# Nanobody variants against hypoxia-inducible factor-proline dioxygenase

Target, hypoxia-inducible factor-proline dioxygenase: MVACYPGNGTGYVRHVDNPNGDGRCVTCIYYLNKDWDAKVSGGILRIFPEGKAQFADIEPKFDRLLFFWSDRRNPHEVQPAYATRYAITVWYFDADERAKAKEKYLTGEKGVRVELNKPNLVNKDV

Starting nanobody, numbered sequentially rather than by an antibody scheme: ELQLVESGGGLVQAGGSLTVSCAASGRIDNIFLMGWSRQAPGKERELVAGILFFGATIYADSVKGRFTISRDNAKNTLYLQMNSLKPEDTAMYYCAAIKLTDSMIILVNNMDYWGQGTQVTVSG

The two are predicted to dock like this:
């Protein structure tokens, strides 16, 4: 997905991409903004890793490729931006979690134990 | 610790093909990405291709369609098949890897492990 974010002082509030087991396991962002200076233009991605007191700040600079866990391990926000910010976002899915999420939606099931949002280290990498 | 050893480099004519290999040993169960970076004389290292632990691949635009990354998990070996080679592909090719962590935040230009490199020279 290619996104264009206006630079009118808006940001994006702290959120988790996949808080409830929708199948997304890895968020990939590729930034397209040449000569970005966050001191002038803002738009920093701030990630608050679960269980850590410190946060990570990532400027949306050109040719920067970023990966992070899509689940509750990485709540994050985009600070206000004052220039147009371009990014490509790709989500990688855990096949098992995605199938369970689709089955859950189709059946209308509620209150069931949600499977782990962690990525699968399956034998397919072997 | 994870150790990476490249092989298969050499001299090849423009339009030719070459496969480079990377043998991995040690702690291999904790790797997010394995990949190939290259450094031409006077230039910075650039990521050429990567394979993620769940099998997805990424390629630099300059090599897409010509290079293929693959992994043999039984042998713990990473391959880069390079076809339609150009003089611009001349570089030292490094096997590299990024650690998998619970909170994972990965900027791909920051590799955790590097091999020693194998030279690929394309004469034209």
């Amino acid at each position: 997905m290619v996104a264009c974010y206006p630079g009118n002082g808006t940001g994006y509030v702290r959120h988790v991409d996949n808080p409830n087991g929708d199948g997304r396991c890895v968020t990939c962002i590729y930034y397209l903004n040449k000569d970005w200076d966050a001191k002038v233009s803002g738009g920093i991605l701030r990630i608050f890793p679960e269980g850590k007191a410190q946060f990570a700040d990532i400027e949306p600079k050109f040719d920067r490729l970023l990966f992070f866990w899509s689940d509750r391990r990485n709540p994050h926000e985009v600070q206000p931006a004052y220039a147009t910010r371009y990014a490509i976002t790709v989500w990688y899915f855990d096949a098992d979690e995605r199938a369970k999420a689709k089955e859950k939606y189709l059946t209308g099931e509620k209150g069931v134990r949600v499977e782990l949002n962690k990525p699968n280290l399956v034998n397919k990498d072997v | 610790e994870l150790q990476l050893v490249e092989s298969g480099g050499g001299l090849v004519q423009a339009g030719g093909s070459l496969t480079v290999s990377c043998a991995a040993s040690g702690r291999i169960d904790n790797i997010f990405l394995m990949g190939w970076s290259r450094q031409a004389p006077g230039k910075e290292r650039e990521l050429v291709a990567g394979i993620l632990f769940f099998g997805a691949t990424i390629y630099a635009d300059s090599v897409k369609g010509r290079f293929t990354i693959s992994r043999d998990n039984a042998k713990n070996t990473l391959y880069l098949q390079m076809n339609s080679l150009k003089p611009e592909d001349t570089a030292m090719y490094y096997c590299a890897a990024i650690k998998l962590t619970d909170s994972m935040i990965i900027l791909v230009n920051n590799m955790d492990y590097w091999g020693q490199g194998t030279q690929v020279t394309v004469s034209g």

Every structure and outcome here is a computed prediction about the interface, not a laboratory measurement.

## Asp102→Trp + Ser103→Leu + Leu107→Ala

This variant ranks worse than the starting design, which remains the running best. All three edits fall in CDR3. Originally, Asp102 makes a backbone hydrogen bond to target Trp69, Ser103 lies against target Pro49 with a backbone hydrogen bond to target Asn74, and Leu107 rests on target Arg64 and Leu66. The edited nanobody cannot be placed reliably. Enlarging two small polar residues may crowd the loop, while alanine may be too short to replace leucine, but these effects cannot be separated.

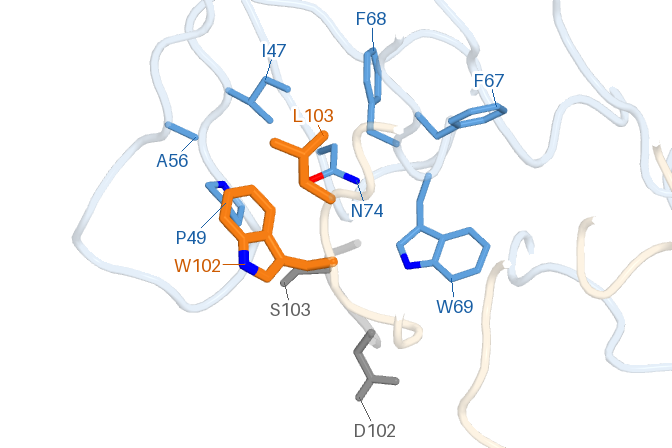
Ser103→Leu and Asp102→Trp, laid onto the earlier pose near target Pro49, Trp69 and Asn74, with old side chains gray, new ones orange and target residues blue. Each close-up shows one of several predicted models, with close polar atoms joined by dashes; the text follows the consensus of the predictions, so the two can differ.

## Asn109→Glu

The edit is predicted to boost binding, and the variant becomes the running best. Asn109, in CDR3, has no lasting contact with the target, whereas glutamate forms a salt bridge with Arg64 on a target strand. Glutamate is longer by a methylene group and negatively charged, so reach and charge pairing probably account for the gain. Nearby, binder Ile106 adds packing against target Phe67.

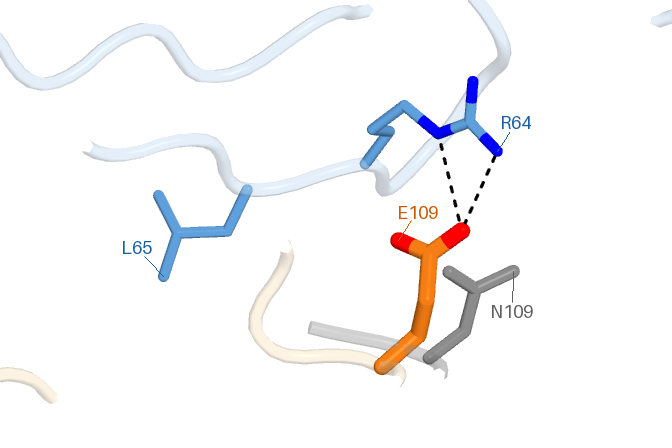
Asn109→Glu beside target Arg64 and Leu65.

## Ile31→Tyr + Leu100→Met + Val108→Tyr

Together these edits rank worse than the running best and are dropped. Position 31, in CDR1, makes no stable contact with either side chain. In CDR3, Leu100 sits against target Trp69, which methionine only grazes. Tyr108 keeps valine's main-chain hydrogen bond and packing with target Leu65 but loses target Phe67, and the nanobody shifts. Compact, branched side chains may fit these aromatic surfaces better, though no single edit can be blamed.

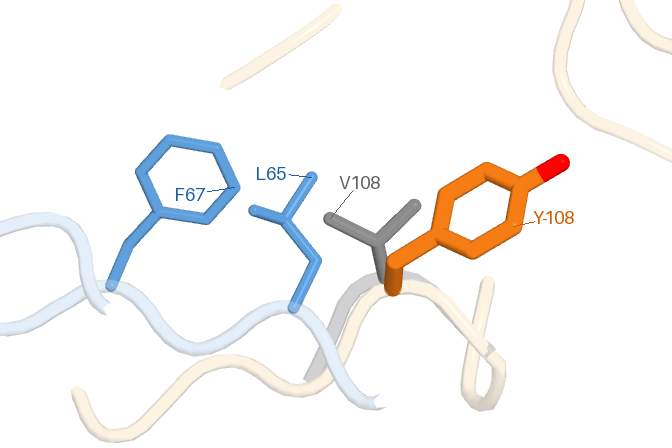
Val108→Tyr with target Leu65 and Phe67.

## Ser103→Thr

The ranking is essentially unchanged, so serine stays. In the running best, this CDR3 serine only brushes target Trp69. Threonine, with its extra methyl group, meets target Pro49 and Lys52 and makes a backbone hydrogen bond to target Asn74. The pose also moves: binder Leu107 gains target Ile58, while binder Phe53 loses target Trp69. The gains and the loss may roughly cancel.

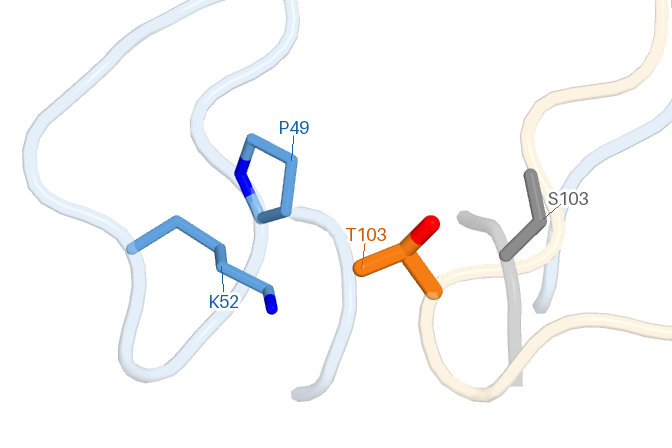
Ser103→Thr near target Pro49 and Lys52.

## Asp29→Ser + Thr101→Asp + Met104→Gly

This variant ranks better, and its edits join Glu109 in the running best. CDR1 position 29 has no regular target partner before or after. In CDR3, Thr101 lightly touches target Trp69, and aspartate holds no steady contact. Met104 packs against that same tryptophan, whereas glycine merely skims it and target Phe67, Phe68 and Asn74.

These sparser contacts do not explain the improvement. The pose shifts, and glycine's backbone freedom may let the loop settle more favorably, but the credit belongs to the edits as a group.

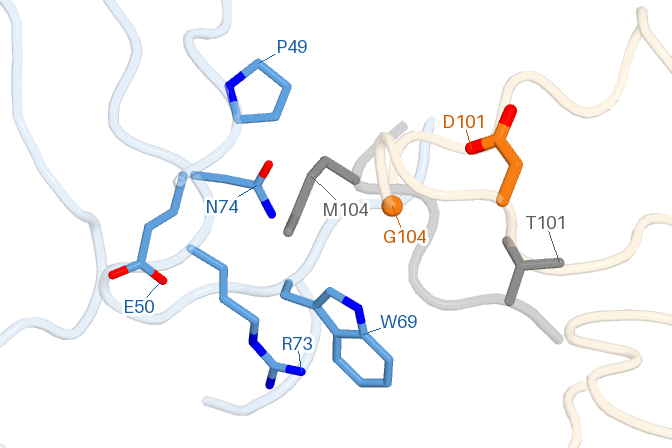
Met104→Gly and Thr101→Asp near target Pro49, Trp69 and Asn74.

## Leu52→Tyr + Gly55→Arg + Ile106→Val

The combination is predicted to diminish binding sharply and is not kept. In the running best, Leu52 of CDR2 and Ile106 of CDR3 both press on target Phe67, with Ile106 also pairing with its backbone. Gly55 of CDR2 has no steady partner. The variant has no dependable pose. A larger residue at 52 and a smaller one at 106 could spoil the fit around the target ring, and replacing glycine could strain CDR2.

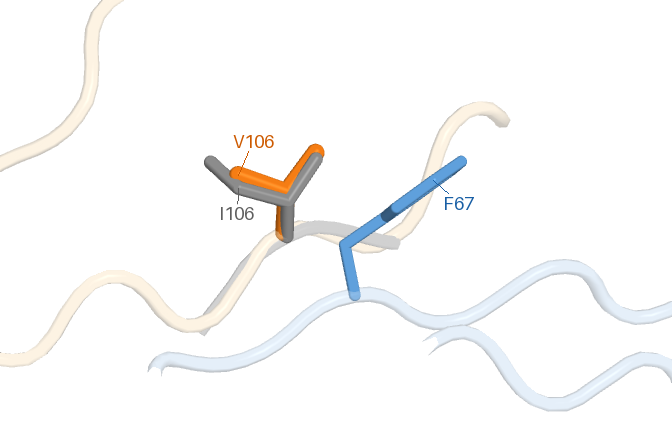
Ile106→Val beside target Phe67.

## Gly55→Trp + Tyr59→Thr + Val108→Ile

This variant ranks far worse, leaving the running best unchanged. Neither Gly55 nor Tyr59, in CDR2, engages the target steadily, while Val108 bonds to the backbone of target Leu65 and packs against target Leu65 and Phe67. After the edits, the nanobody's placement is uncertain. Isoleucine may overfill the space at 108, or CDR2 may change shape. Both variants that replace Gly55 fare badly, which suggests a structural role without establishing one.

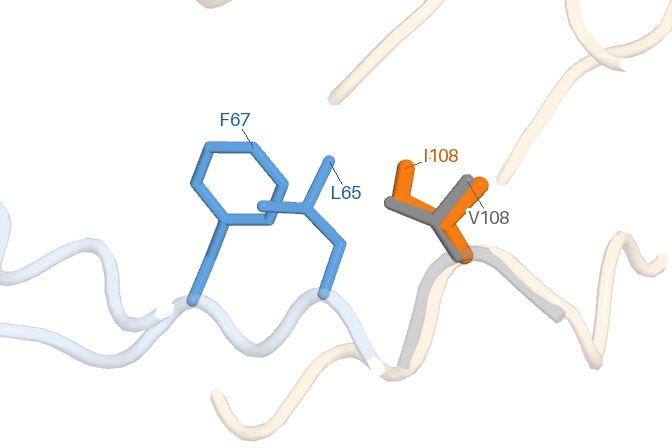
Val108→Ile with target Leu65 and Phe67.

## Phe32→Leu + Phe54→Trp + Asp102→Tyr

Predicted binding is greatly diminished, and the edits are discarded. Each alters a contact from a different loop: Phe32 of CDR1 lies on target Phe67, Phe54 of CDR2 covers target Val26 and Tyr92, and Asp102 of CDR3 now forms a salt bridge with target Lys52. No convincing complex emerges for the variant. The lost ring at 32, the larger ring at 54 and the lost charge at 102 are all plausible causes.

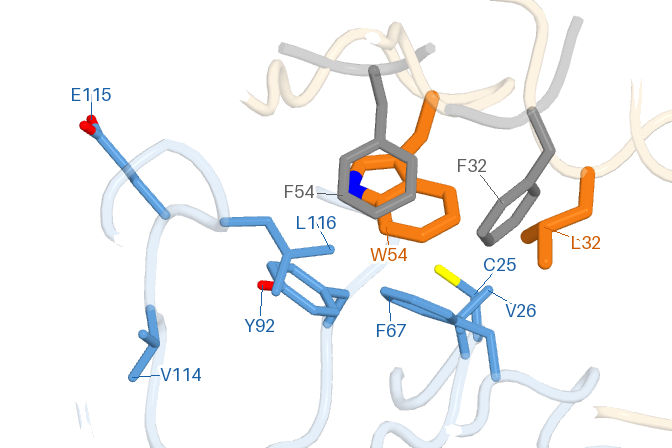
Phe54→Trp and Phe32→Leu among target Val26, Phe67 and Tyr92.

## Phe53→Ile

This single CDR2 edit ranks far worse, so phenylalanine is retained. Phe53 leans on target Trp69, whereas isoleucine finds no stable contact. Binder Leu52 picks up target Tyr92, evidently without making up the loss. Isoleucine is shorter and branches next to the backbone, so it probably cannot offer the tryptophan the reach and broad surface of a phenyl ring.

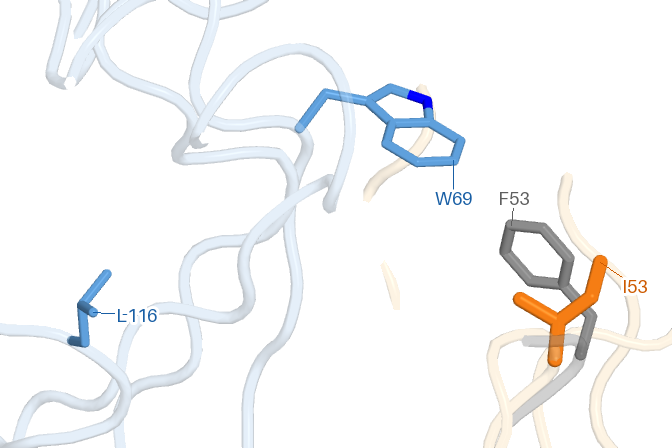
Phe53→Ile with target Trp69 and Leu116.

## Asp102→Ile

Isoleucine here is predicted to diminish binding, and aspartate stays. The salt bridge from Asp102 to Lys52, on a target loop, gives way to a glancing contact with target Trp69. A hydrocarbon side chain cannot pair with lysine's positive charge, and since the edit is made alone, the lost bridge is the likeliest explanation.

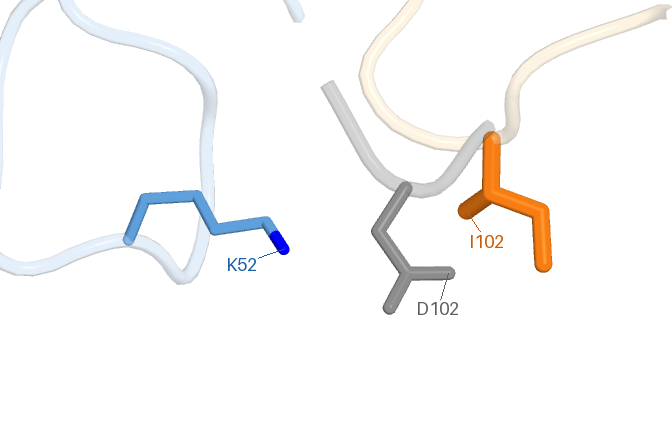
Asp102→Ile beside target Lys52.

## Phe32→Leu

On its own, this edit ranks far worse and is set aside. Phe32 packs against target Phe67, but with leucine the nanobody has no well-defined placement. Leucine is still hydrophobic, so the position seems to need the size or flat face of a ring. This edit could by itself account for the result of Phe32→Leu + Phe54→Trp + Asp102→Tyr, which therefore says little about its other two edits.

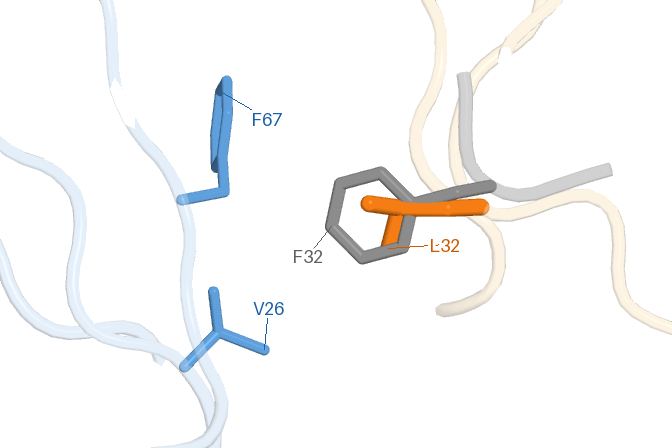
Phe32→Leu near target Val26 and Phe67.

## Phe54→Trp + Ser103→Phe + Ile106→Leu

The variant ranks far worse than the running best, which stands. Beforehand, Phe54 rests on target Val26 and Tyr92, Ser103 grazes target Pro49 and Asn74, and Ile106 holds target Phe67 through both backbone and packing. Afterward, no pose is reliable enough to read contacts from. Extra bulk at 54 or 103 may not fit, and leucine lacks the β-branching that tends to favor an extended backbone at 106.

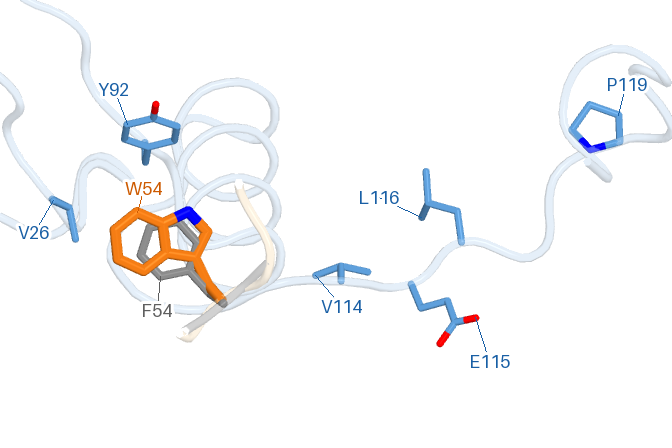
Phe54→Trp with target Val26, Tyr92 and Leu116.

## Leu100→Pro + Glu109→Asp + Met111→Phe

These CDR3 edits are predicted to diminish binding greatly, and none is carried forward. Proline loses the contact that Leu100 makes with target Trp69. Asp109 preserves the salt bridge to target Arg64 but not glutamate's packing against it. Position 111 has no steady contact either way, and binder Ser103 gains packing on target Pro49. The lost packing or proline's rigid backbone may be responsible; keeping the charge pair is not enough to rescue the variant.

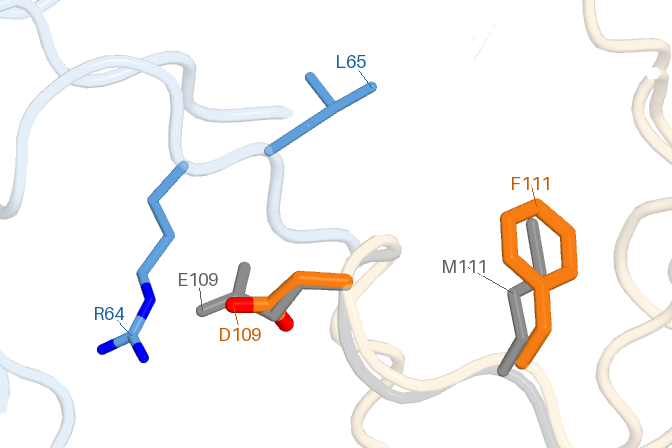
Glu109→Asp and Met111→Phe with target Arg64 and Leu65.

## Phe32→Tyr + Leu33→Trp + Phe54→Asn

This set ranks far worse and is dropped. In CDR1, Phe32 sits against target Phe67 and Leu33 just reaches it, while Phe54 of CDR2 lies on target Val26 and Tyr92. The variant cannot be positioned with confidence. An added hydroxyl and a large indole may crowd CDR1, and small, polar asparagine is probably a poor match for the nonpolar patch under Phe54.

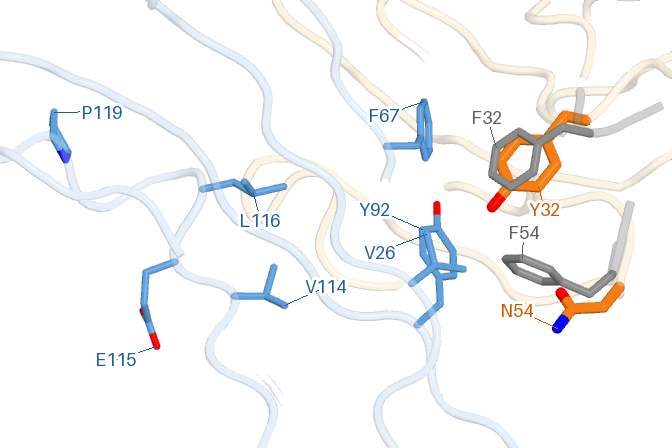
Phe54→Asn and Phe32→Tyr among target Val26, Phe67 and Tyr92.

## Leu52→Val + Phe54→Asn + Gly55→Met

With these CDR2 edits the design ranks far worse, and the running best is unchanged. Leu52 on target Phe67 and Phe54 on target Val26 and Tyr92 give way to an unresolved interface. The first two edits remove hydrophobic surface, and the third may restrict the loop at a glycine with no steady contact of its own. Asn54 appears in two poor variants, though never alone.

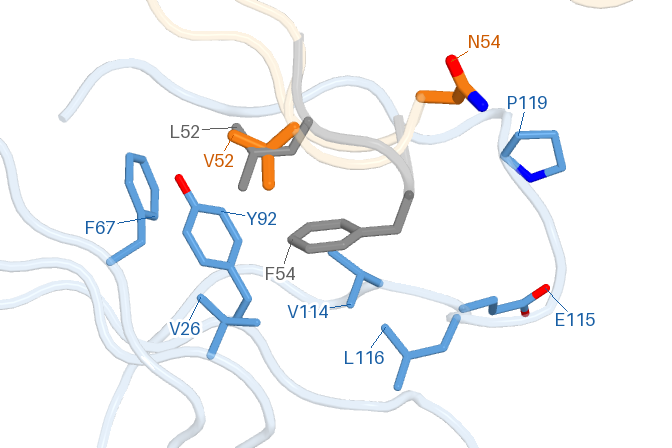
Phe54→Asn and Leu52→Val, laid onto the earlier pose near target Val26, Phe67 and Tyr92.

## Phe53→Leu

Leucine is predicted to diminish binding steeply, so Phe53 remains. As with isoleucine, the contact with target Trp69 disappears and binder Leu52 gains target Tyr92. Two differently branched aliphatic residues give the same result, which points to the missing ring more than to where the side chain branches.

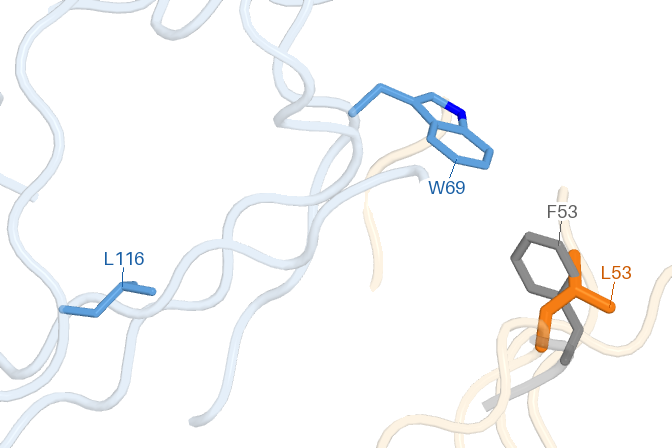
Phe53→Leu with target Trp69 and Leu116.

## Ser103→Thr with Ser29, Asp101 and Gly104 in place

This time the edit ranks better and enters the running best. Serine makes only faint contact with target Pro49 and Asn74, while threonine packs on the proline and forms a backbone hydrogen bond to the asparagine. Its methyl group plausibly suits the nonpolar proline ring. Earlier, the same edit comes with a change of pose and no net gain, so its value appears to depend on the surrounding loop.

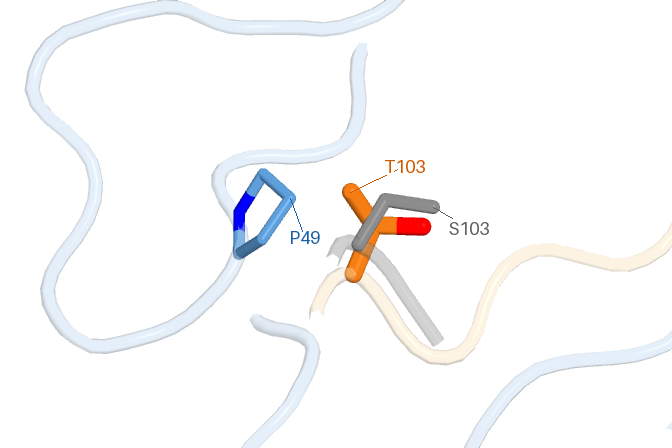
Ser103→Thr beside target Pro49.

## The best design and what the target wants

Best design overall: ELQLVESGGGLVQAGGSLTVSCAASGRISNIFLMGWSRQAPGKERELVAGILFFGATIYADSVKGRFTISRDNAKNTLYLQMNSLKPEDTAMYYCAAIKLDDTGIILVENMDYWGQGTQVTVSG

It carries Asp29→Ser + Thr101→Asp + Ser103→Thr + Met104→Gly + Asn109→Glu, ranks far better than the start, and has a confidently predicted interface.

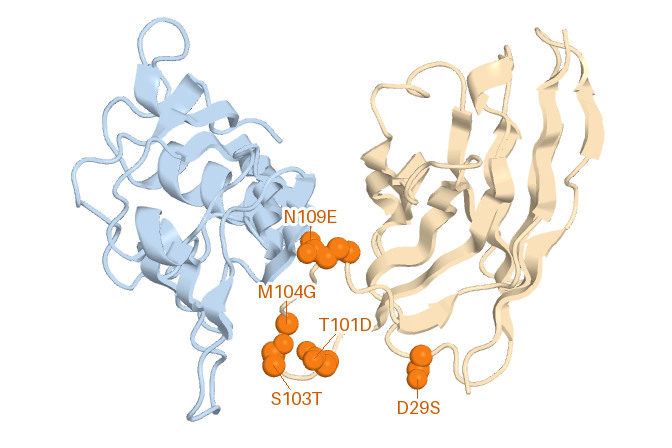
The whole final complex, with the target pale blue, the binder pale orange and side chains that differ from the start as orange spheres.

The predictions favor a binder that pairs its backbone with a target strand and surrounds it with well-fitted hydrophobic side chains. The β-branched Ile106 and Val108 bond to and pack against target Phe67 and Leu65, while Leu107 lies on target Arg64 and Leu66. Binder Phe32 and Leu52 also converge on target Phe67. Farther out, Phe54 and Ala56 meet target Tyr92, Leu100 meets target Trp69, and Ile105 meets target Ile47.

Single edits give the clearest preferences: glutamate at 109 for target Arg64, aspartate at 102 for target Lys52, and phenylalanine at 32 and 53, although Phe53 is not among the final model's steady contacts. Threonine at 103 is favored against target Pro49 once Ser29, Asp101 and Gly104 are present.

The predictions disfavor aliphatic replacements for the rings at 32 and 53, and a hydrophobic residue in place of Asp102. With less certainty, because those edits come in groups, they also argue against bulky residues at 55 and 103 and against reshaping the hydrophobic side chains at 52, 54, 100, 106 and 108.